# Interface edits in a minibinder against nucleoid-associated protein Pan97_24230

The binder covers a largely helical surface of nucleoid-associated protein Pan97_24230 from Pirellulaceae. This surface runs along a methionine-rich N-terminal stretch and takes in a histidine-bearing loop and hydrophobic side chains toward the C-terminus.

Target sequence: MFKNLGNIASMMQQAQQVGQDMKAMQEELRNKRVKGTAGAGLVEAICTGHGQLVSITIDPKLIADGDKDLIEELIPQAVNDAQAKGKELHQEMMQSVTSGLNVPGLDQALAQFGQ

The starting minibinder has 69 residues, with an N-terminal loop leading into two helices.

Starting sequence: QRSRFFSRRGLIEYYLKIQEAIAERIMKQIKELPKKGKISKKEAEELKEQVRAFLEQQKRDFNEYMRQQ

Backbone model:
């Protein structure tokens, strides 16, 4: 008798936990940092887990060479690399929200967010 | 294929799809209780209303959080 009501109560708790987990992961992602590189490390970019650029570091040898075109080529590459890694981290963390759920059909409903 | 960061709108949509899937399963289980003689049809409708109100509160709380971001 009460097993069916217990299952319903458990699913209601899961619904509440999803919101709590998503809030916590959004806060954690603001504090995460990911590094992208270009030119074999001559340029490094740091982004947050939300994809905001934090910093760029340029190797002094690249500055000393004075090759403005190369610097302007490598910076976008490093930033794009950092942002790609941040997107992967963001997706992995958001997908983990459902990892503890036992809800049939959920994977199909969420497939569009894992591309 | 391009990976995407979850925007504010995308995060809300992701949340709502999860909640919709959970709500659907809850409502299906409640529908079966009167057929199994566990509760009356009236009691099942009352339970559905209580669950709906609970889930709407969860959605309001999450939307408020996202508005503050």
């Amino acid at each position: 008798m009460f097993k069916n009501l217990g299952n319903i109560a458990s699913m209601m708790q899961q619904a509440q936990q999803v919101g709590q987990d998503m809030k916590a992961m959004q806060e954690e992602l603001r504090n995460k940092r990911v590094k992208g590189t270009a030119g074999a490390g001559l340029v490094e970019a740091i982004c947050t887990g939300h994809g905001q650029l934090v910093s760029i570091t340029i190797d002094p040898k690249l500055i000393a060479d004075g090759d403005k075109d190369l610097i302007e080529e490598l910076i976008p590459q490093a930033v794009n690399d950092a942002q790609a890694k941040g997107k992967e981290l963001h997706q992995e963390m958001m997908q983990s929200v459902t990892s503890g759920l036992n809800v049939p059909g959920l994977d199909q409903a969420l497939a569009q967010f894992g591309q | 294929q391009r990976s995407r960061f979850f925007s504010r709108r995308g995060l809300i949509e992701y949340y709502l799809k999860i909640q919709e899937a959970i709500a659907e399963r809850i409502m299906k289980q409640i529908k079966e209780l009167p057929k199994k003689g566990k509760i009356s049809k009236k009691e099942a409708e009352e339970l559905k209303e209580q669950v709906r109100a609970f889930l709407e509160q969860q959605k309001r709380d999450f939307n408020e959080y996202m508005r503050q971001q």

All structures and binding outcomes here are computed predictions, not measurements. Edits always refer to the binder, and each candidate is compared with the working design, the best so far.

## 1. F6Y and E49K

Binder Phe6, in the N-terminal loop, rests against target His90, Gln91, Met94 and Phe113; binder Glu49 has no lasting contact. The candidate is a better predicted binder, and both edits enter the working design. The tyrosine trades target Gln91 for Leu110 and Gly114, while the lysine stays off the interface. Broader ring packing may help, though neither edit is isolated.

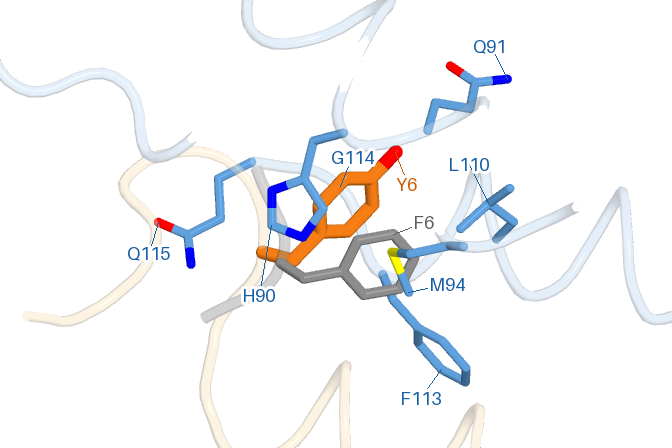
F6Y near target His90, Met94 and Phe113, with the old side chain gray, the new one orange and target residues blue. These views use one predicted model apiece and draw its polar contacts as dashes; the text counts only contacts that most of the models share.

## 2. K17I and Y65F

Binder Lys17 touches target Leu106 and Ala109, and binder Tyr65 hydrogen-bonds to target Glu27 and the Lys23 backbone. The result is a poorer predicted binder. Isoleucine meets target Ala109, Leu110 and Phe113, but phenylalanine forfeits both hydrogen bonds, a possible cost in this setting.

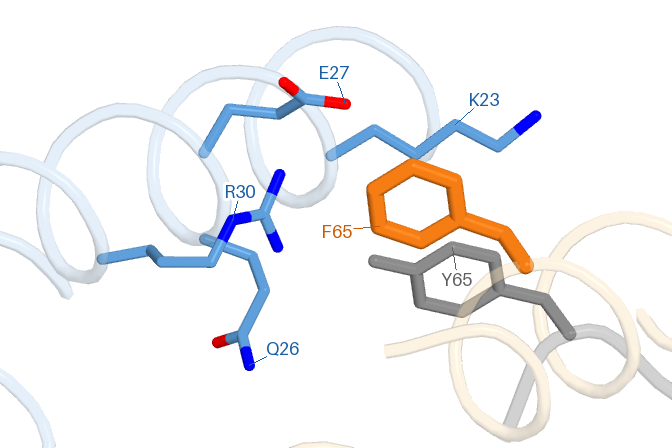
Y65F beside target Lys23, Gln26 and Glu27.

## 3. I22E and K36Q

In the binder's first helix, Ile22 nestles among target Met11, Gln14, Ala15 and Leu101, while binder Lys36 grazes target Asn4. This is a far poorer predicted binder, and it cannot be placed reliably on the target. Burying a charge in a mostly nonpolar site is the likely problem.

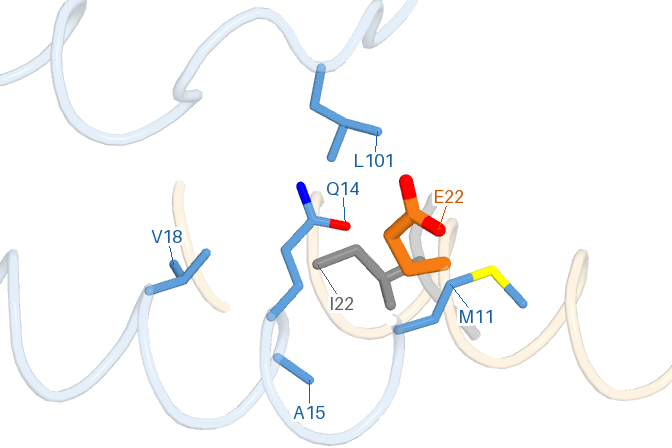
I22E laid onto the earlier design's pose, near target Met11, Ala15 and Leu101.

## 4. R4S and Y65K

Binder Arg4 shares a backbone hydrogen bond with target His50; binder Tyr65 lies along target Lys23, Gln26 and Glu27. The pair makes a poorer predicted binder. Serine disengages and lysine reaches only target Lys23, so either loss could contribute.

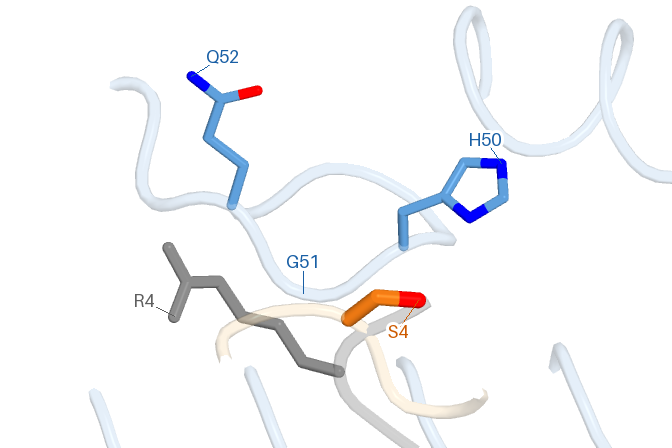
R4S beside target His50, Gly51 and Gln52.

## 5. S3G and Y6P

Binder Ser3 hydrogen-bonds to target His90, and binder Tyr6 spans the patch around target Met94 and Phe113. A poorer predicted binder results. Glycine loses the bond, and proline misses target Leu110 and Gly114. Both residues may also alter the loop's preferred shape.

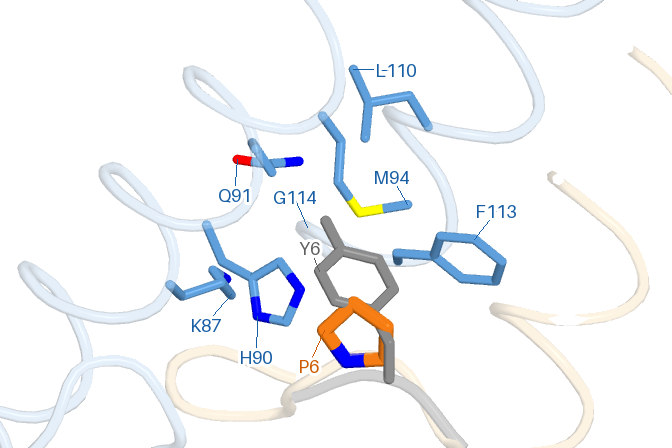
Y6P near target His90, Met94 and Phe113.

## 6. F5M and E13I

Binder Phe5 sits among target His50, Gly51, Gln83, Gly86 and Lys87; binder Glu13 touches target Phe113. The candidate is a poorer predicted binder. Isoleucine keeps that contact, but methionine moves toward target Gln91 and Met94. The vacated, glycine-lined pocket probably suits a flat ring.

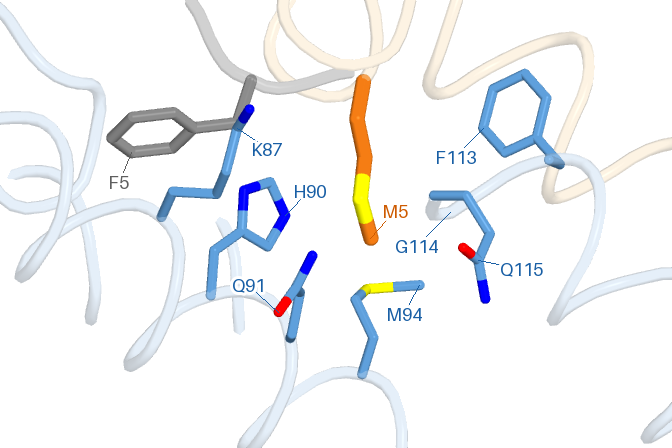
F5M with target Lys87, Gln91, Met94 and Phe113.

## 7. R4T, Q19V, I26M and V51K

Binder Arg4 and Gln19 bond to the target backbone at His50 and Ala15, respectively; binder Ile26 and Val51 meet target Met12. This is a comparable predicted binder, so the working design stays. Threonine retains the backbone bond and methionine the packing, while the other two largely disengage, suggesting some tolerance at those sites.

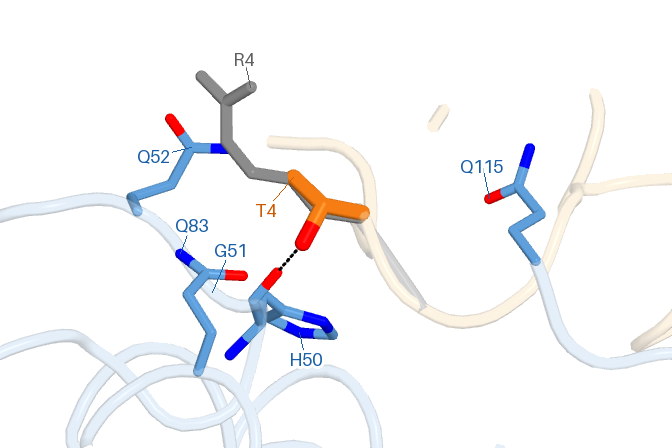
R4T next to target His50, Gly51 and Gln52.

## 8. Y6I and D61E

Binder Tyr6 covers target His90, Met94, Leu110, Phe113 and Gly114; binder Asp61 brushes target Lys23. These edits give a poorer predicted binder. Glutamate remains peripheral and isoleucine keeps most partners, but neighboring loop contacts with target His50 are lost. A ring may seat the loop better.

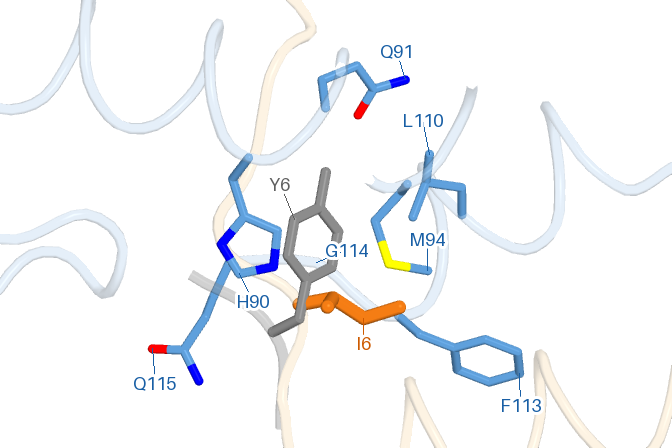
Y6I among target His90, Met94, Leu110 and Phe113.

## 9. Q1S, S3D, R4D and Q19L

Binder Gln1, Ser3, Arg4 and Gln19 hydrogen-bond to target Arg30, His90, His50 and Ala15, respectively. The combination is a poorer predicted binder. The new serine bonds to target Gln52, the aspartates only skim that loop, and leucine touches target Ala15 without bonding. Lost polar interactions may be responsible.

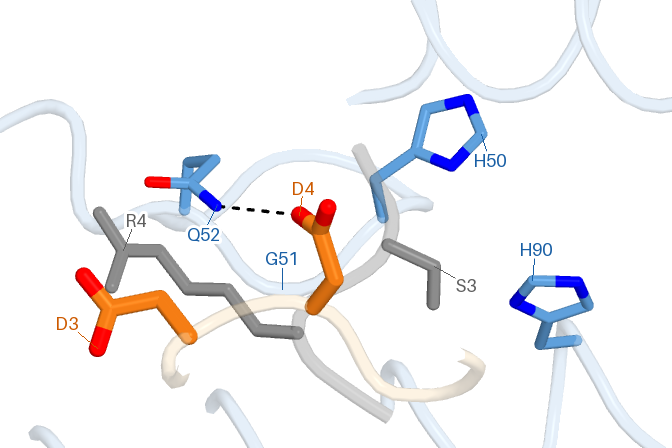
R4D and S3D near target His50, Gln52 and His90.

## 10. Y15P, Q19L, V51T and L55Q

Binder Tyr15 lies over target Val18, Gly19 and Met22; the other edited residues sit by target Met12 or Ala15. The candidate is a far poorer predicted binder. Its pose shifts, bringing proline and leucine against target Met22. Proline plausibly distorts the first helix, although it is not tested alone.

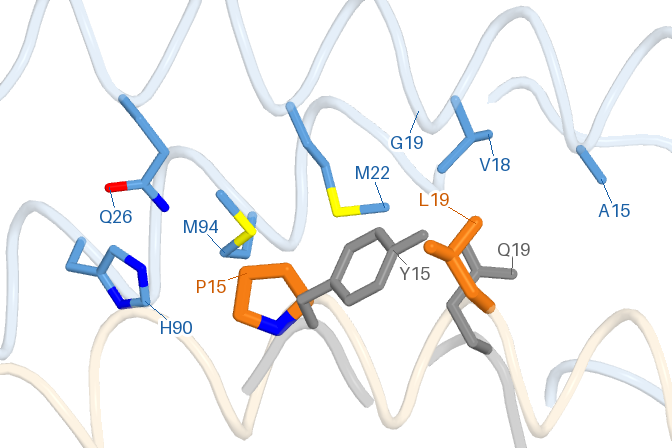
Y15P and Q19L near target Ala15, Val18 and Met22, with the old binder laid onto the new pose.

## 11. I18V and I26V

Binder Ile18 contacts target Val18, Thr98 and Leu106, and binder Ile26 contacts target Met11 and Met12. Shortening both yields a poorer predicted binder. The valines keep most partners but the binder moves, suggesting that side-chain volume helps set its position.

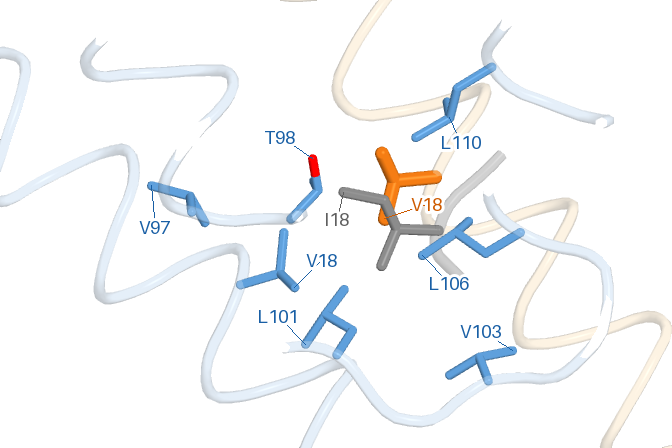
I18V facing target Val18, Thr98, Leu106 and Leu110.

## 12. G10V, Y15T, R25F and I26F

Along the binder's first helix, Gly10, Tyr15, Arg25 and Ile26 lie by target Phe113, Gly19, Leu101 and Met12, respectively. The outcome is a far poorer predicted binder. In the displaced pose, threonine misses target Gly19 and both phenylalanines meet target Met11. Redistributing bulk may spoil the helix's fit.

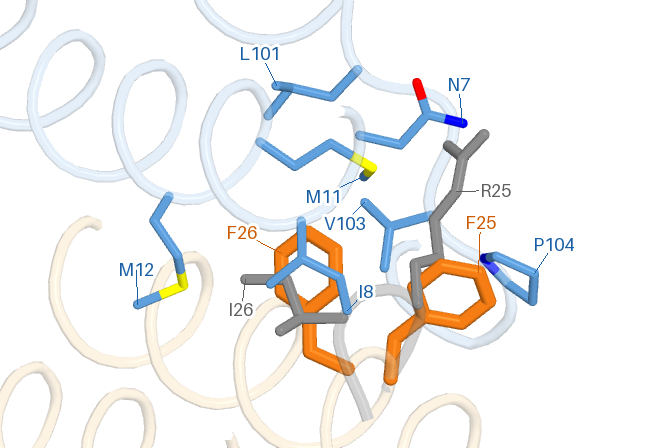
I26F and R25F with target Met11, Met12, Val103 and Pro104.

## 13. F5I, Y14F, L47R and F54Y

Binder Phe5 fills the pocket at target His50, and binder Tyr14 bonds to the target Met94 backbone. Binder Leu47 grazes target Leu5 and Ile8, while binder Phe54 meets target Met12. This proves a poorer predicted binder. The pose shifts, isoleucine leaves the pocket and the backbone bond disappears, probably outweighing a new bond from binder Tyr54 to target Gln16.

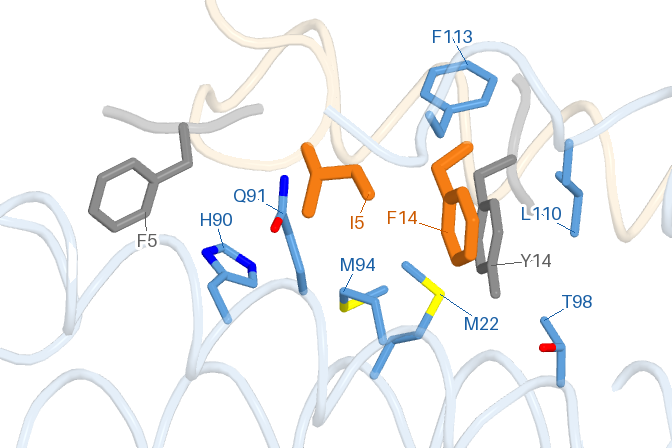
Y14F and F5I near target Met22, His90, Met94 and Phe113.

## 14. E13M, L33D, K38Q and Q58Y

Binder Glu13, Leu33, Lys38 and Gln58 touch target Phe113, Asn4, Met1 and Gln16, respectively. Together the edits produce a far poorer predicted binder. Aspartate and glutamine bond to target Asn4, but the binder moves and the other two sites lose their partners. No single cause stands out.

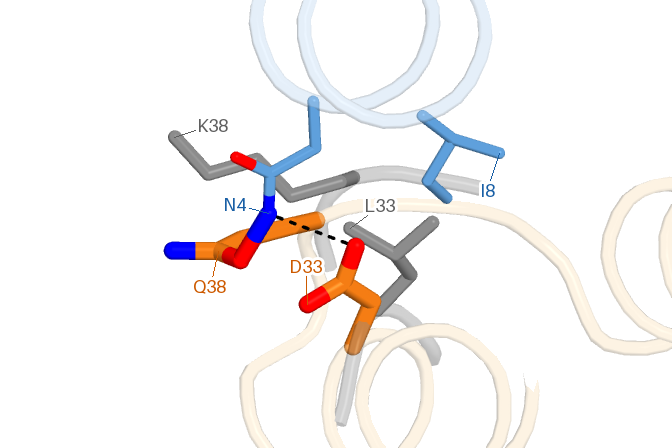
L33D and K38Q near target Asn4 and Ile8, with the old binder laid onto the new pose.

## 15. R4D, Y6F, Y14F and Q29E

Binder Arg4 bonds to target His50, both tyrosines engage target Met94, and binder Gln29 touches target Ile8 and Met11. The candidate is a poorer predicted binder. Glutamate keeps its partners, but aspartate disengages, binder Phe6 retreats to target Lys87 and His90, and binder Phe14 lacks the backbone bond. The tyrosine hydroxyls may help orient their rings.

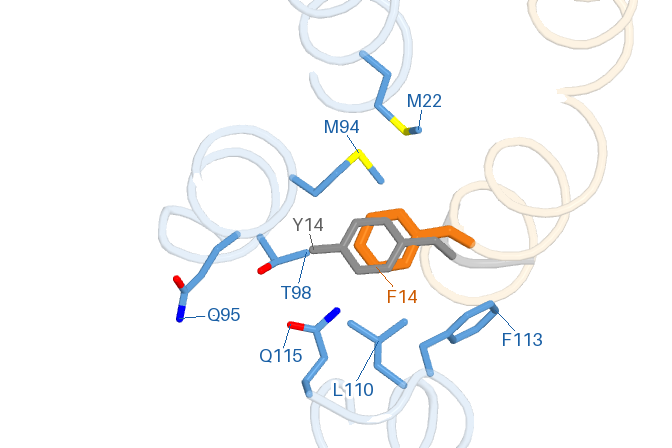
Y14F among target Met22, Met94, Thr98 and Phe113.

## 16. R4E, L11V, I30L and F62I

Binder Arg4, Leu11 and Ile30 contact target His50, Met94 and Ile8, respectively; binder Phe62, on the second helix, covers target Met22 and Lys23. A far poorer predicted binder emerges. The pose changes, and binder Glu4 and Ile62 make no stable contact. Losing the ring may deprive the second helix of support.

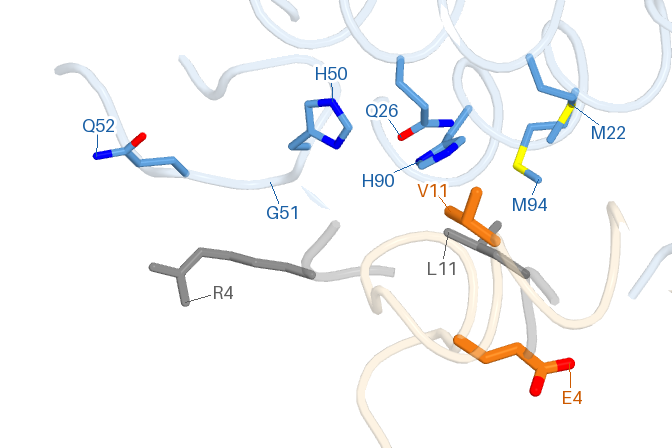
L11V and R4E with target Gln26, His50 and Met94.

## 17. R4D, G10E, K17I and Y65F

Binder Arg4 bonds to target His50, and binder Gly10 skims target Phe113. Binder Lys17 meets target Leu106 and Ala109, while binder Tyr65 bonds to target Lys23 and Glu27. This is a better predicted binder, and all four edits join the working design.

Glutamate rests on target Phe113 and isoleucine on target Ala109 and Leu110. Aspartate makes little contact, but binder Phe5 takes over the backbone bond to target His50, and binder Tyr6 bonds to target Gln91. Since K17I and Y65F fare worse by themselves in candidate 2, R4D, G10E or both make the difference, perhaps by reseating the loop.

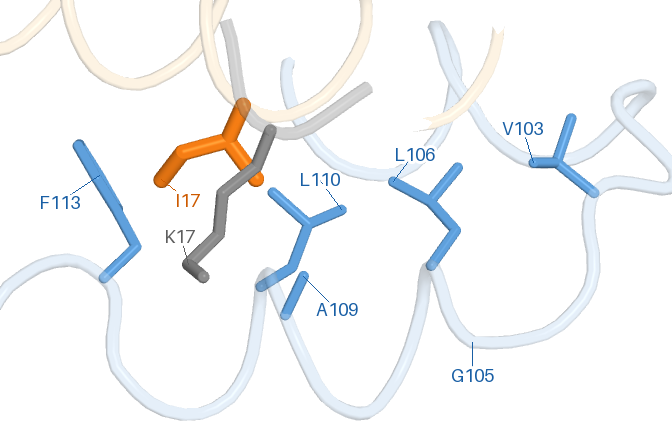
K17I beside target Leu106, Ala109 and Leu110.

## 18. Q1N, Y6R, R25I and Q58A

Binder Tyr6 and Arg25 now bond to target Gln91 and the Asn102 backbone, respectively. Binder Gln1 brushes target Gln52, and binder Gln58 meets target Gln16. The result is a far poorer predicted binder. Although isoleucine finds nonpolar partners in a shifted pose, binder Arg6 and Ala58 disengage and binder Phe5 leaves target His50. Weaker loop anchoring is a plausible cause.

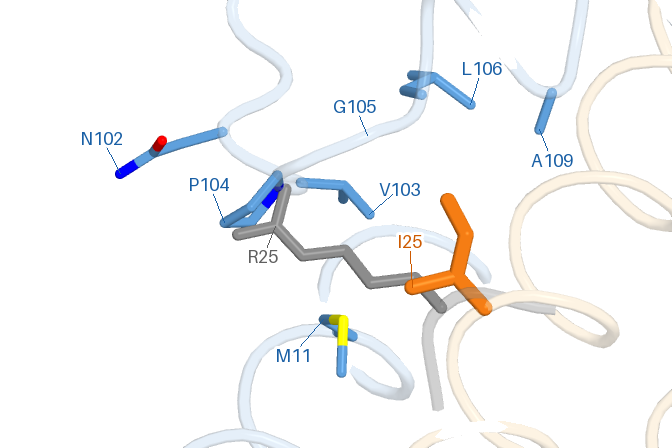
R25I near target Met11, Asn102, Val103 and Leu106.

## 19. Y6T, I30M, F62V and F65W

Binder Tyr6 occupies the patch around target Met94, binder Ile30 touches target Ile8, and both phenylalanines meet target Lys23. These edits make a far poorer predicted binder. Methionine and tryptophan preserve their sites' contacts, but threonine detaches and valine reaches only target Gly19. Removing those two rings probably does the damage.

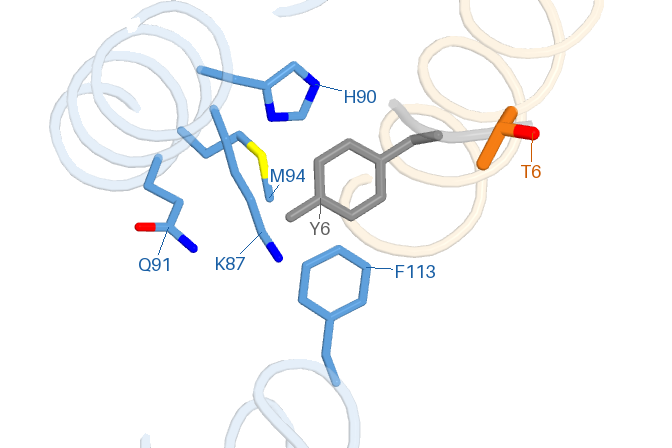
Y6T with target His90, Gln91, Met94 and Phe113.

## The best design and what the target favors

Candidate 17 is the best overall and a better predicted binder than the start, carrying R4D, F6Y, G10E, K17I, E49K and Y65F.

Final sequence: QRSDFYSRRELIEYYLIIQEAIAERIMKQIKELPKKGKISKKEAEELKKQVRAFLEQQKRDFNEFMRQQ

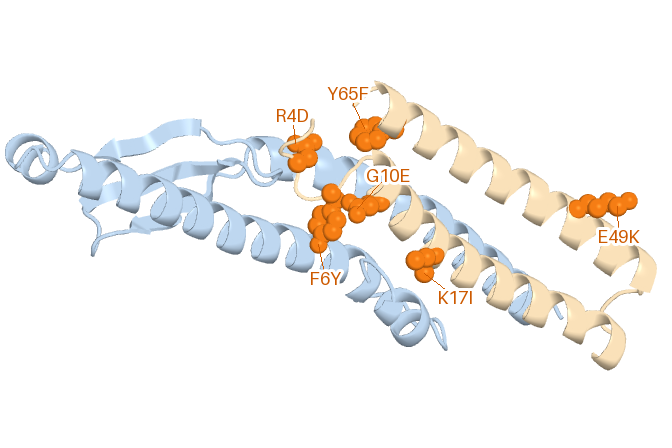
The final complex, with the target pale blue, the binder pale orange and side chains that differ from the start as orange spheres.

Because the edits come in groups, individual preferences are inferred. The predictions favor an aromatic loop anchor, with binder Phe5 in the pocket by target His50 and binder Tyr6 against target His90, Met94 and Phe113. On the binder's first helix they favor Tyr14, with its bond to the target backbone, the ring of Tyr15, and full-sized nonpolar side chains at 18, 22 and 26. On the second, they favor binder Phe62 over target Met22 and Lys23.

Binder positions 4, 17 and 65 depend on accompanying edits. The predictions disfavor a charge at binder position 22, proline in the anchoring loop or first helix, and nonaromatic replacements for the anchoring rings.